Researcher: The surface in question is a patch of helix and neighbouring loops on a DUF6979 family protein from Erwiniaceae, and the binder meant to cover it is a nanobody, numbered sequentially along its chain.

The target sequence is: MHKYSKAALITVEACASNLHLNLDDEWDKAIKTLGVSDKSCPKLAFKGLCSEGMVKGINPDRCLFKRESKNKNYAVKAANLLLTGHEADAKTLWGNVIHEKKAHNGQMFIVINLYNAGLLQKSNKSAE

The starting nanobody is: QVQLVESGGGLVQAGGSLRLSCAASGRTFSIKAVGWFRQAPGKEREFVAAIDYMIDRTYYADSVKGRFTISRDNAKNTVYLQMNSLKPEDTAVYYCAAKEGFIKTSEAEEYDYWGQGTQVTVSS

The predicted pose of the binder on its target:
């Protein structure tokens, strides 16, 4: 499994099991445990999905990350494609969400692995 | 469809050991976690232990930590519960359960498939 995707799963499991844990702290612990450096693209994809209420067990009100980012927008669009039945690999999903010339840097692996874990849901914000 | 069959229950003296097995069959590829629950007469069913397949973590109720060990044999589609230092209060019907969801491994309502149960009786 992609190590940043495993970090996302570890973070969701911890935070869903204990409502007092901080999402950012648990992400930092998970990547340290997995021996990987902090990469912004997969991190912002993950935290962006959480802030939109698209991750089961994670209340968006717990998310301190409120900023718009391109990586959040890519992840949300890809998640909605998977949830409506557009099953695809990371390359195909990336092609469907990118509107500029930019290399994929792990964002779609986060989305795909959360989807395969059964953790994706429609946004519980009214903007859906 | 997933079917679960527990085995290894029985009568044992306090301080003794038992090993429970949970054999899974059918569409087992969809399972994300397996847990053990127990129910004593007149009591609510309670969580005992679980193993998560996604992040390879084990979970234990406080009452069994250090005495019970959950483990997995992928090749046999079987999960084990090794129960050591058994006490009379461990007497219950033990249920194996499997879930297709990832989180909340200690919550019985999150489990999709259940075995028939196996009786464990610990005499004083």
């Amino acid at each position: 499994m992609h190590k940043y995707s495993k970090a996302a799963l570890i973070t969701v499991e911890a935070c869903a099991s204990n409502l007092h844990l901080n999402l950012d702290d648990e992400w930092d612990k998970a990547i340290k445990t997995l021996g990987v450096s902090d990469k912004s693209c997969p991190k912002l994809a993950f935290k962006g999905l959480c802030s939109e209420g698209m991750v089961k067990g994670i209340n968006p009100d717990r998310c301190l990350f409120k900023r718009e980012s391109k990586n959040k927008n890519y992840a949300v669009k890809a998640a909605n494609l998977l949830l409506t039945g557009h099953e695809a690999d990371a390359k195909t999903l990336w092609g469907n969400v990118i509107h500029e010339k930019k290399a994929h840097n792990g964002q779609m692996f986060i989305v795909i692995n959360l989807y395969n874990a059964g953790l994706l849901q429609k946004s519980n914000k009214s903007a859906e | 469809q997933v079917q679960l069959v527990e085995s290894g229950g029985g009568l044992v003296q306090a301080g003794g050991s038992l090993r429970l097995s949970c054999a899974a069959s059918g569409r087992t590829f969809s399972i994300k976690a397996v847990g053990w629950f127990r129910q004593a007469p007149g009591k609510e069913r309670e969580f005992v232990a679980a193993i998560d397949y996604m992040i390879d973590r084990t979970y234990y109720a406080d009452s069994v930590k250090g005495r019970f060990t959950i483990s997995r044999d992928n090749a046999k589609n079987t999960v084990y519960l090794q129960m050591n230092s058994l006490k009379p209060e461990d007497t219950a019907v033990y249920y194996c359960a499997a879930k297709e969801g990832f989180i909340k491994t200690s919550e019985a309502e999150e489990y999709d498939y259940w075995g028939q149960g196996t009786q464990v009786t610990v005499s004083s």

Modeller: All the structures and binding effects here are computed, not measured, and may be mistaken. Each mutant is compared with its parent, the best design so far.

Researcher: Does I103F/E107K, in the binder's CDR3, undermine anything the parent does well?

Modeller: No, it is predicted to keep pace, and the parent stays. Neither design has a reliable placement on the target, so there are no contacts to interpret.

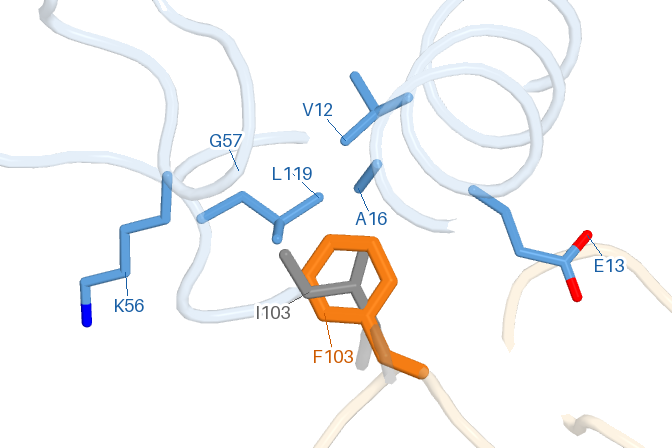
I103F near target V12, A16, K56 and L119, with the old side chain gray, the new one orange and target residues blue. Here and below, any dashes link polar atoms that lie close in one sampled model; some don't hold up in repeat predictions, and the text doesn't count them.

Researcher: Does R57I/I103F, spanning CDR2 and CDR3, improve binding?

Modeller: No, it is a predicted regression. The binding position remains uncertain, so contacts cannot say why.

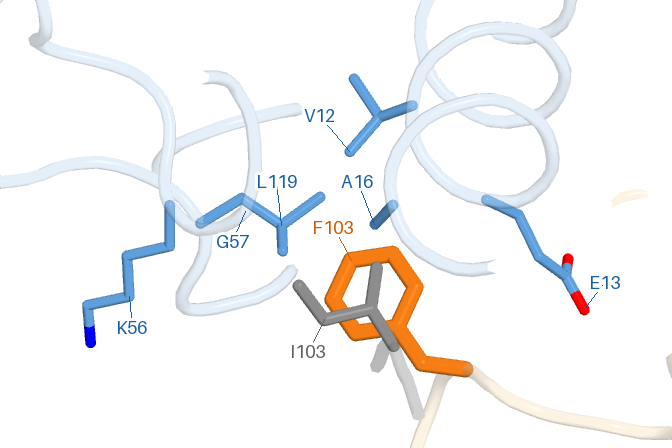
I103F with target V12, E13, A16 and L119.

Researcher: How would you classify I55G/F102T: enhancing, neutral or detrimental?

Modeller: Detrimental, as modelled. It removes large hydrophobic side chains from CDR2 and CDR3, but without a trustworthy pose I cannot tie that to the result.

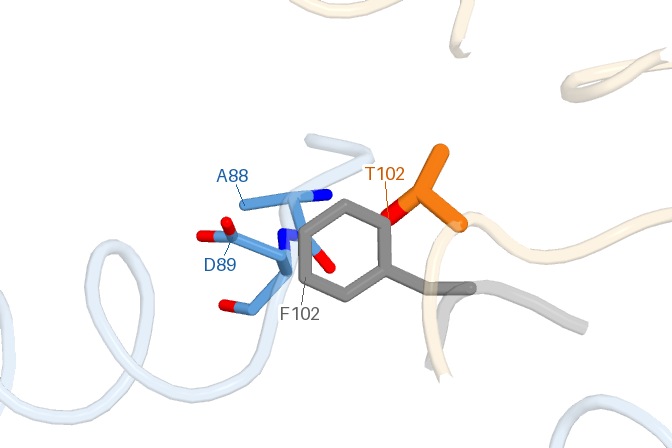
F102T near target A88 and D89, with the old binder laid onto the new pose.

Researcher: How does M54L/F102K affect recognition of the target?

Modeller: Recognition is expected to suffer. Here too the placement is unresolved, leaving the drop unexplained.

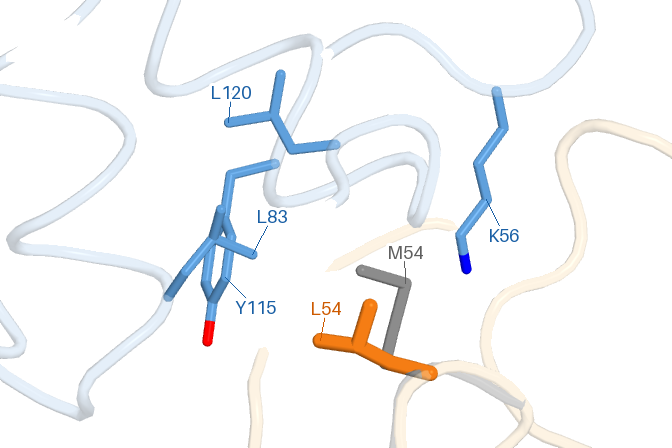
M54L near target K56, L83, Y115 and L120, with the old binder laid onto the new pose.

Researcher: Can D52N/I103F be regarded as beneficial?

Modeller: Yes, the predicted gain is large, and this becomes the parent. A defined pose emerges, with the binder's F103 against target V12, A16, K56 and L119, and its N52 grazing target E13. The aromatic ring plausibly suits that largely nonpolar patch, while asparagine may relieve repulsion between aspartate and E13. I103F brought no gain with its earlier partners, which suggests D52N matters, though neither is tested alone.

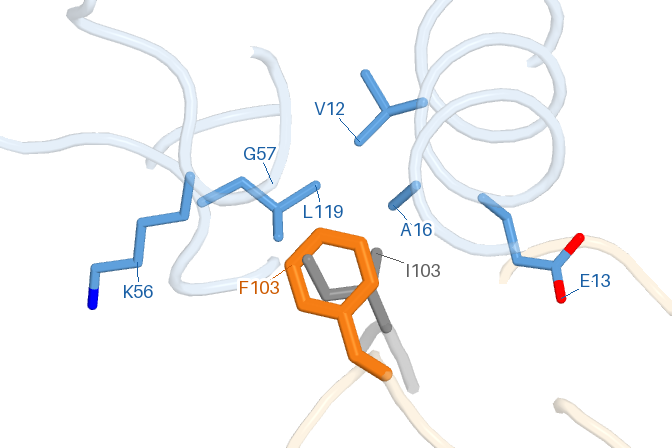
I103F with target V12, A16, K56 and L119.

Researcher: Does I55L/Y59L undermine the new parent?

Modeller: Yes, severely, in the prediction. In the parent's CDR2, I55 rests on target L9, I10 and E13, and Y59 lies against E13 and hydrogen-bonds to it. The mutant has no dependable pose. Leucine cannot make that hydrogen bond and branches differently from isoleucine, so either change could contribute.

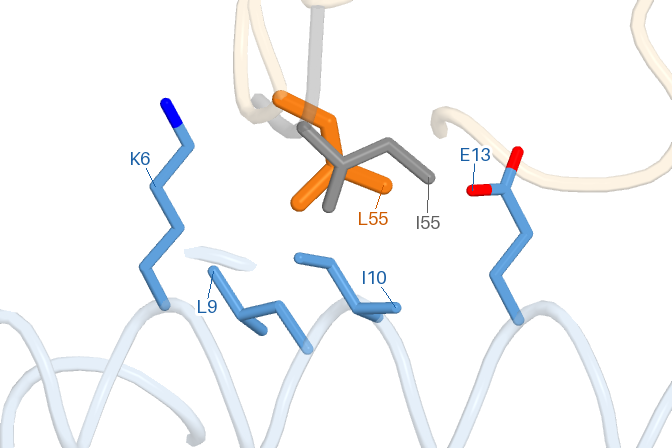
I55L with target K6, L9, I10 and E13.

Researcher: Is R57I/F102L an improvement?

Modeller: No, it is a large computed regression, and the pose becomes uncertain. The parent's R57 lies along target E13 and forms a salt bridge with it, while its F102 covers target L9, E13 and L119. The mutant gives up both the charge and the ring, and this pair cannot separate their effects.

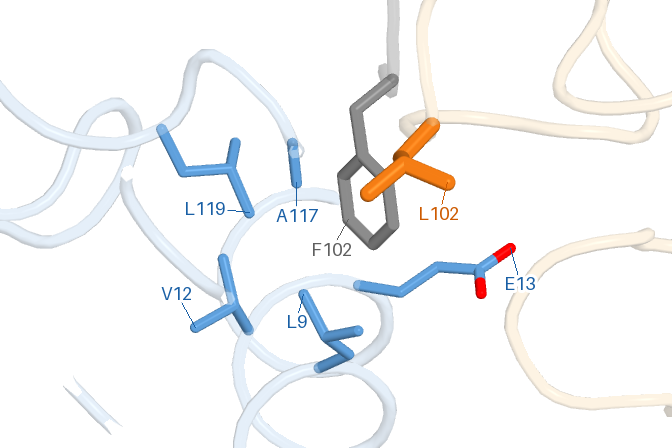
F102L with target L9, E13, A117 and L119.

Researcher: Where does M54T/Y59T fall?

Modeller: It is predicted to be strongly detrimental, with no settled placement. The binder's M54 normally contacts target L9 and A117. Threonine is probably too short to replace either that packing or the hydrogen bond from Y59 to target E13.

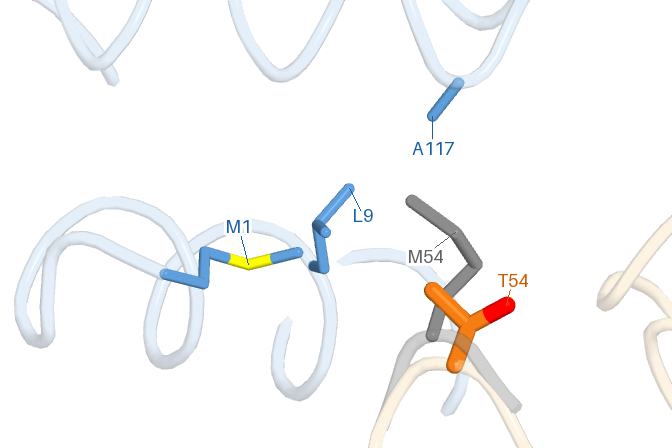
M54T with target M1, L9 and A117.

Researcher: Can you help me understand what Y53L/M54L does to recognition?

Modeller: Modelled recognition improves, and both substitutions pass into the new parent. The binder's L54 keeps methionine's contacts with target L9 and A117 and adds M1, suggesting a better fit in this hydrophobic corner. Position 53 makes no lasting target contact with either side chain, but it could act indirectly, so the credit belongs to the pair.

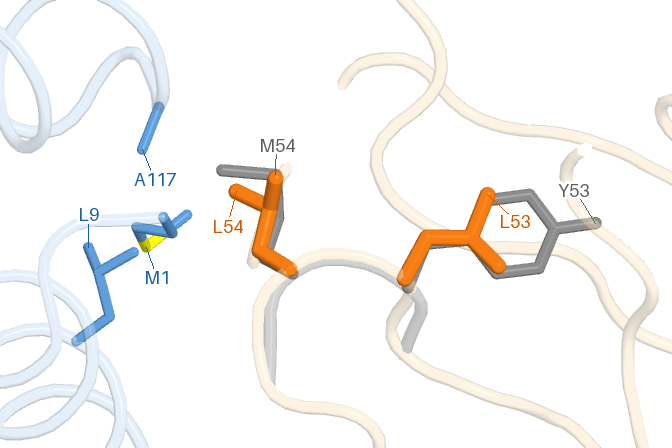
M54L and Y53L with target M1, L9 and A117.

Researcher: Is D56S/F103Y beneficial for engaging the target?

Modeller: No, it is expected to be very harmful. Serine loses the salt bridge from binder D56 to target K6. Y103 keeps target A16 and L119 but loses V12 and K56, perhaps because its hydroxyl fits poorly there. Elsewhere, binder L54 comes off target M1 and L9, and R57 stops packing against E13.

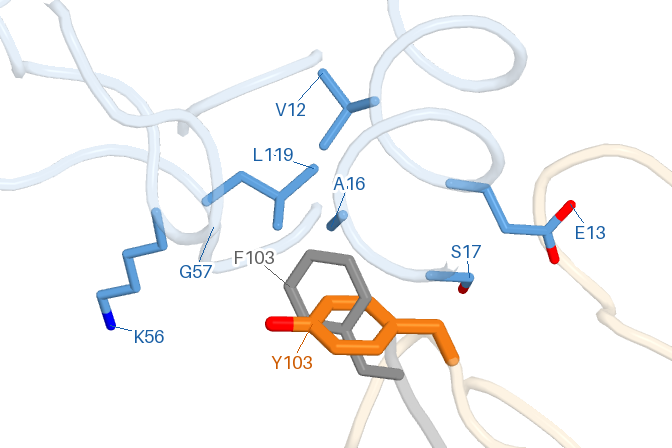
F103Y with target V12, A16, K56 and L119.

Researcher: Does R57I/A108P undermine the parent?

Modeller: No, predicted binding holds level, and the parent stays. The binder's I57 only brushes target I10 and E13, and CDR3 position 108 has no stable contact before or after. The arginine's salt bridge to E13 therefore looks dispensable, at least alongside P108. That casts suspicion on F102L in the earlier pair, although the parent was different.

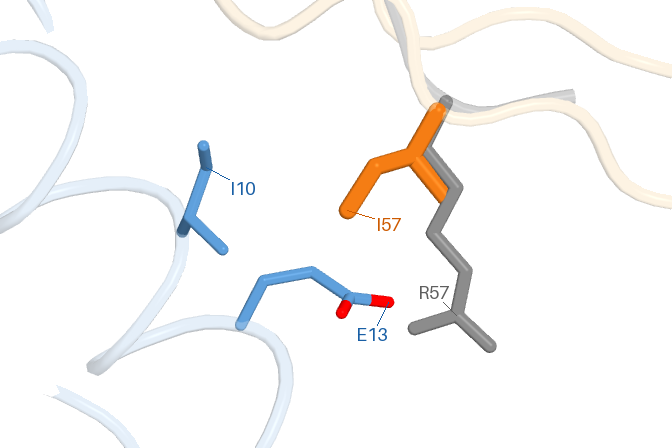
R57I with target I10 and E13.

Researcher: Does A33G/L54I bind any better?

Modeller: No, it is computed to be worse. Where the binder's L54 sits against target M1, L9 and A117, isoleucine only skims M1, K6 and L9. Branching closer to the backbone may spoil the fit. Position 33 in CDR1 has no steady contact either way, though glycine could loosen the loop.

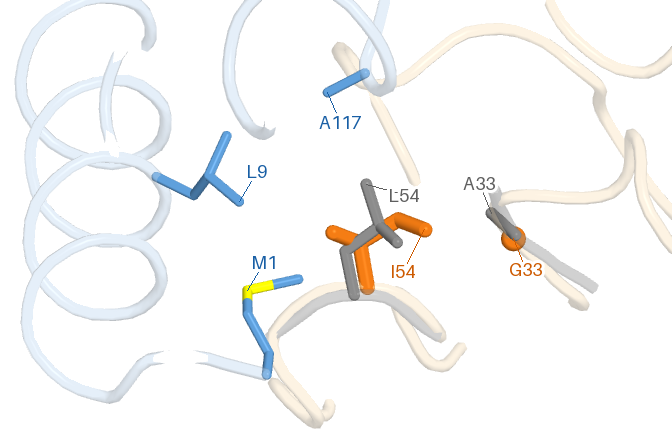
L54I and A33G with target M1, L9 and A117.

Researcher: Is L54A/R57W enhancing, neutral or detrimental?

Modeller: Strongly detrimental, by prediction, with no reliable pose. Alanine probably cannot fill leucine's space against target M1, L9 and A117, and tryptophan puts a bulky neutral ring where arginine paired with target E13.

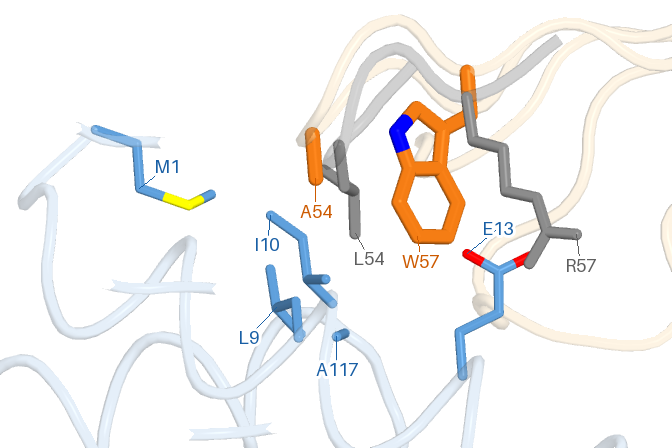
L54A and R57W with target M1, L9, E13 and A117.

Researcher: What happens to recognition with Y59H/F102N?

Modeller: It suffers greatly in the model. The binder's H59 keeps the hydrogen bond to target E13, while N102 trades packing on L9, E13 and L119 for a hydrogen bond to the backbone of A117. Binder N52 gains packing and a hydrogen bond with E13, and I55 reaches target K6, but the salt bridge from binder D56 to K6 goes. The new contacts apparently do not make up for the lost ring and ion pair.

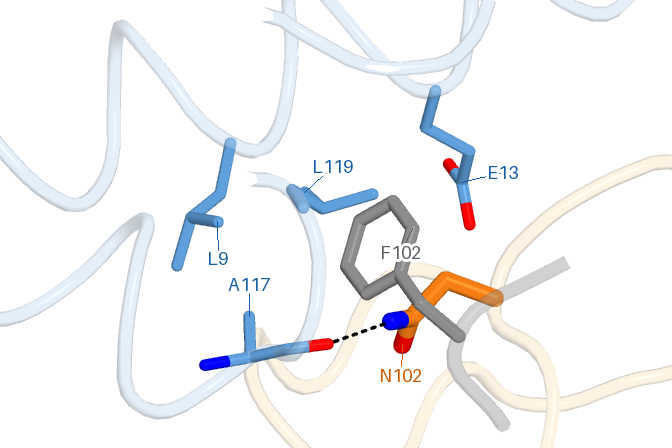
F102N with target L9, E13, A117 and L119.

Researcher: Would you call Y59E/F103L beneficial?

Modeller: No, predicted binding weakens. The binder's E59 loses the hydrogen bond to target E13, which may repel it. L103 keeps target A16 and L119 and picks up E13, but lets go of V12 and K56. New contacts from binder N52 to E13 and from I55 to K6 seem insufficient to compensate.

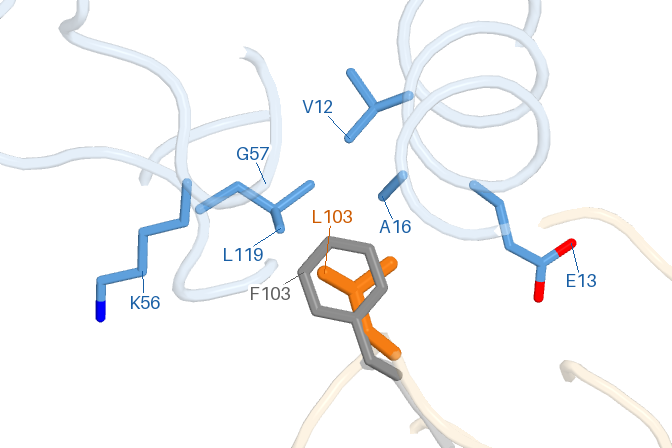
F103L with target V12, E13, A16, K56 and L119.

Researcher: Does I55F/F102L undermine what the parent achieves?

Modeller: Yes, the modelled loss is large and the placement becomes doubtful. A ring at binder position 55 may crowd target L9, I10 and E13, while leucine at 102 may cover L9, E13 and L119 less well than phenylalanine.

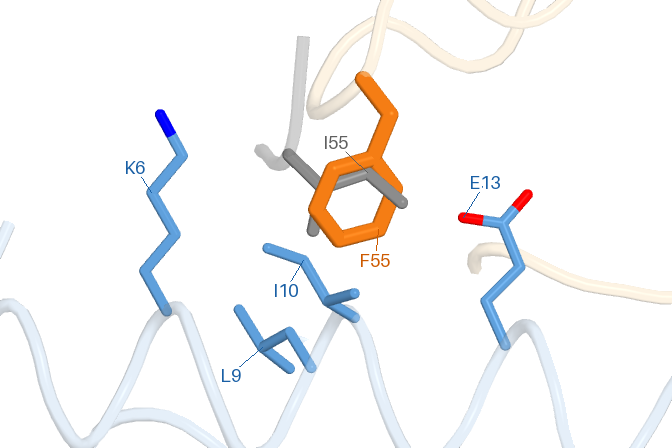
I55F with target K6, L9, I10 and E13.

Researcher: Does K32L/F102V represent an improvement?

Modeller: No, a steep regression is predicted, again without a credible pose. The parent's K32, in CDR1, leans on target A117, and valine is much smaller than its F102. Every mutant replacing F102 fares worse, which suggests the ring matters, although another substitution always accompanies it.

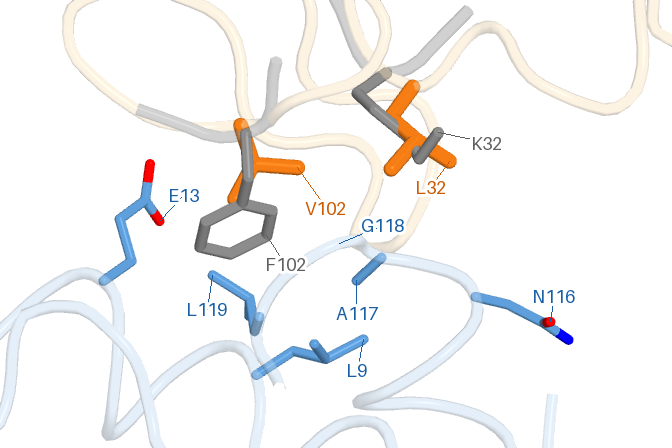
F102V and K32L with target L9, E13, A117 and L119.

Researcher: And how would you classify L54V/R57Y?

Modeller: As strongly detrimental to predicted affinity. The binder's V54 loses target A117 and makes only glancing contact with M1, K6 and L9, much as isoleucine does. Y57 rests on target I10 in place of arginine's packing and salt bridge with E13. Since position 57 can tolerate some change, valine's poor reach is a plausible contributor.

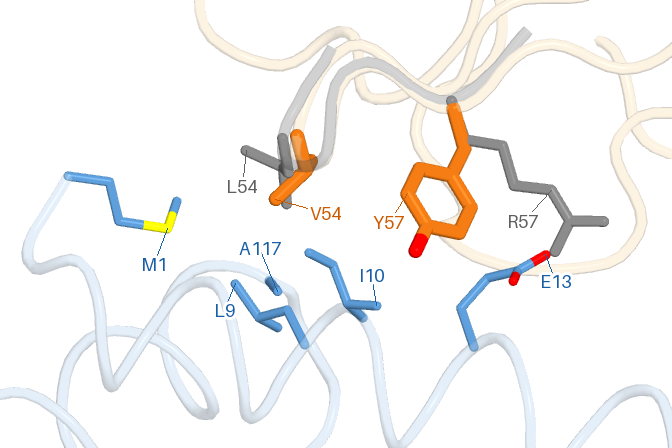
L54V and R57Y with target M1, L9, I10, E13 and A117.

Researcher: Which design comes out best overall?

Modeller: The one carrying D52N/Y53L/M54L/I103F. It has a confidently modelled interface and is predicted to bind far better than the start.

Its sequence is: QVQLVESGGGLVQAGGSLRLSCAASGRTFSIKAVGWFRQAPGKEREFVAAINLLIDRTYYADSVKGRFTISRDNAKNTVYLQMNSLKPEDTAVYYCAAKEGFFKTSEAEEYDYWGQGTQVTVSS

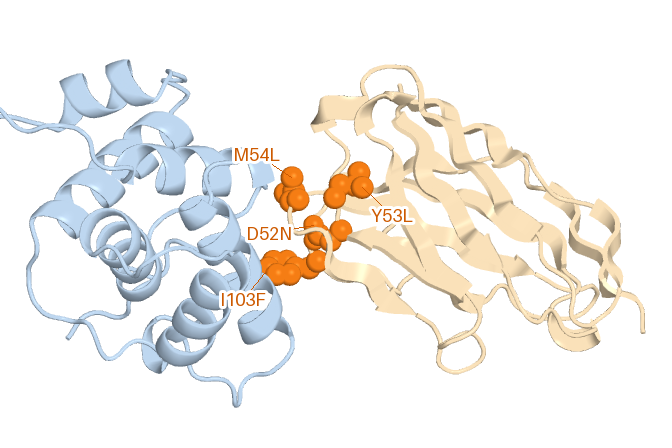
The final complex, with the target pale blue, the binder pale orange and side chains that differ from the start as orange spheres.

Researcher: So what does this target want from a binder?

Modeller: The predictions favor well-fitted hydrophobic side chains from CDR2 and CDR3. That means leucine at 54 against target M1, L9 and A117, isoleucine at 55 against L9, I10 and E13, and phenylalanines at 102 and 103 spanning L9, V12, E13, A16, K56 and L119. Binder K32 adds packing on A117.

Among polar contacts, they favor binder D56 paired with target K6, Y59 hydrogen-bonded to target E13, and neutral N52 beside that glutamate. Binder R57 also pairs with E13 but appears more negotiable.

They disfavor acidic side chains near E13, short or beta-branched ones at 54, reshaping 55, and replacing either phenylalanine, even with tyrosine at 103. Because the substitutions all come in pairs, each single-position preference remains an inference.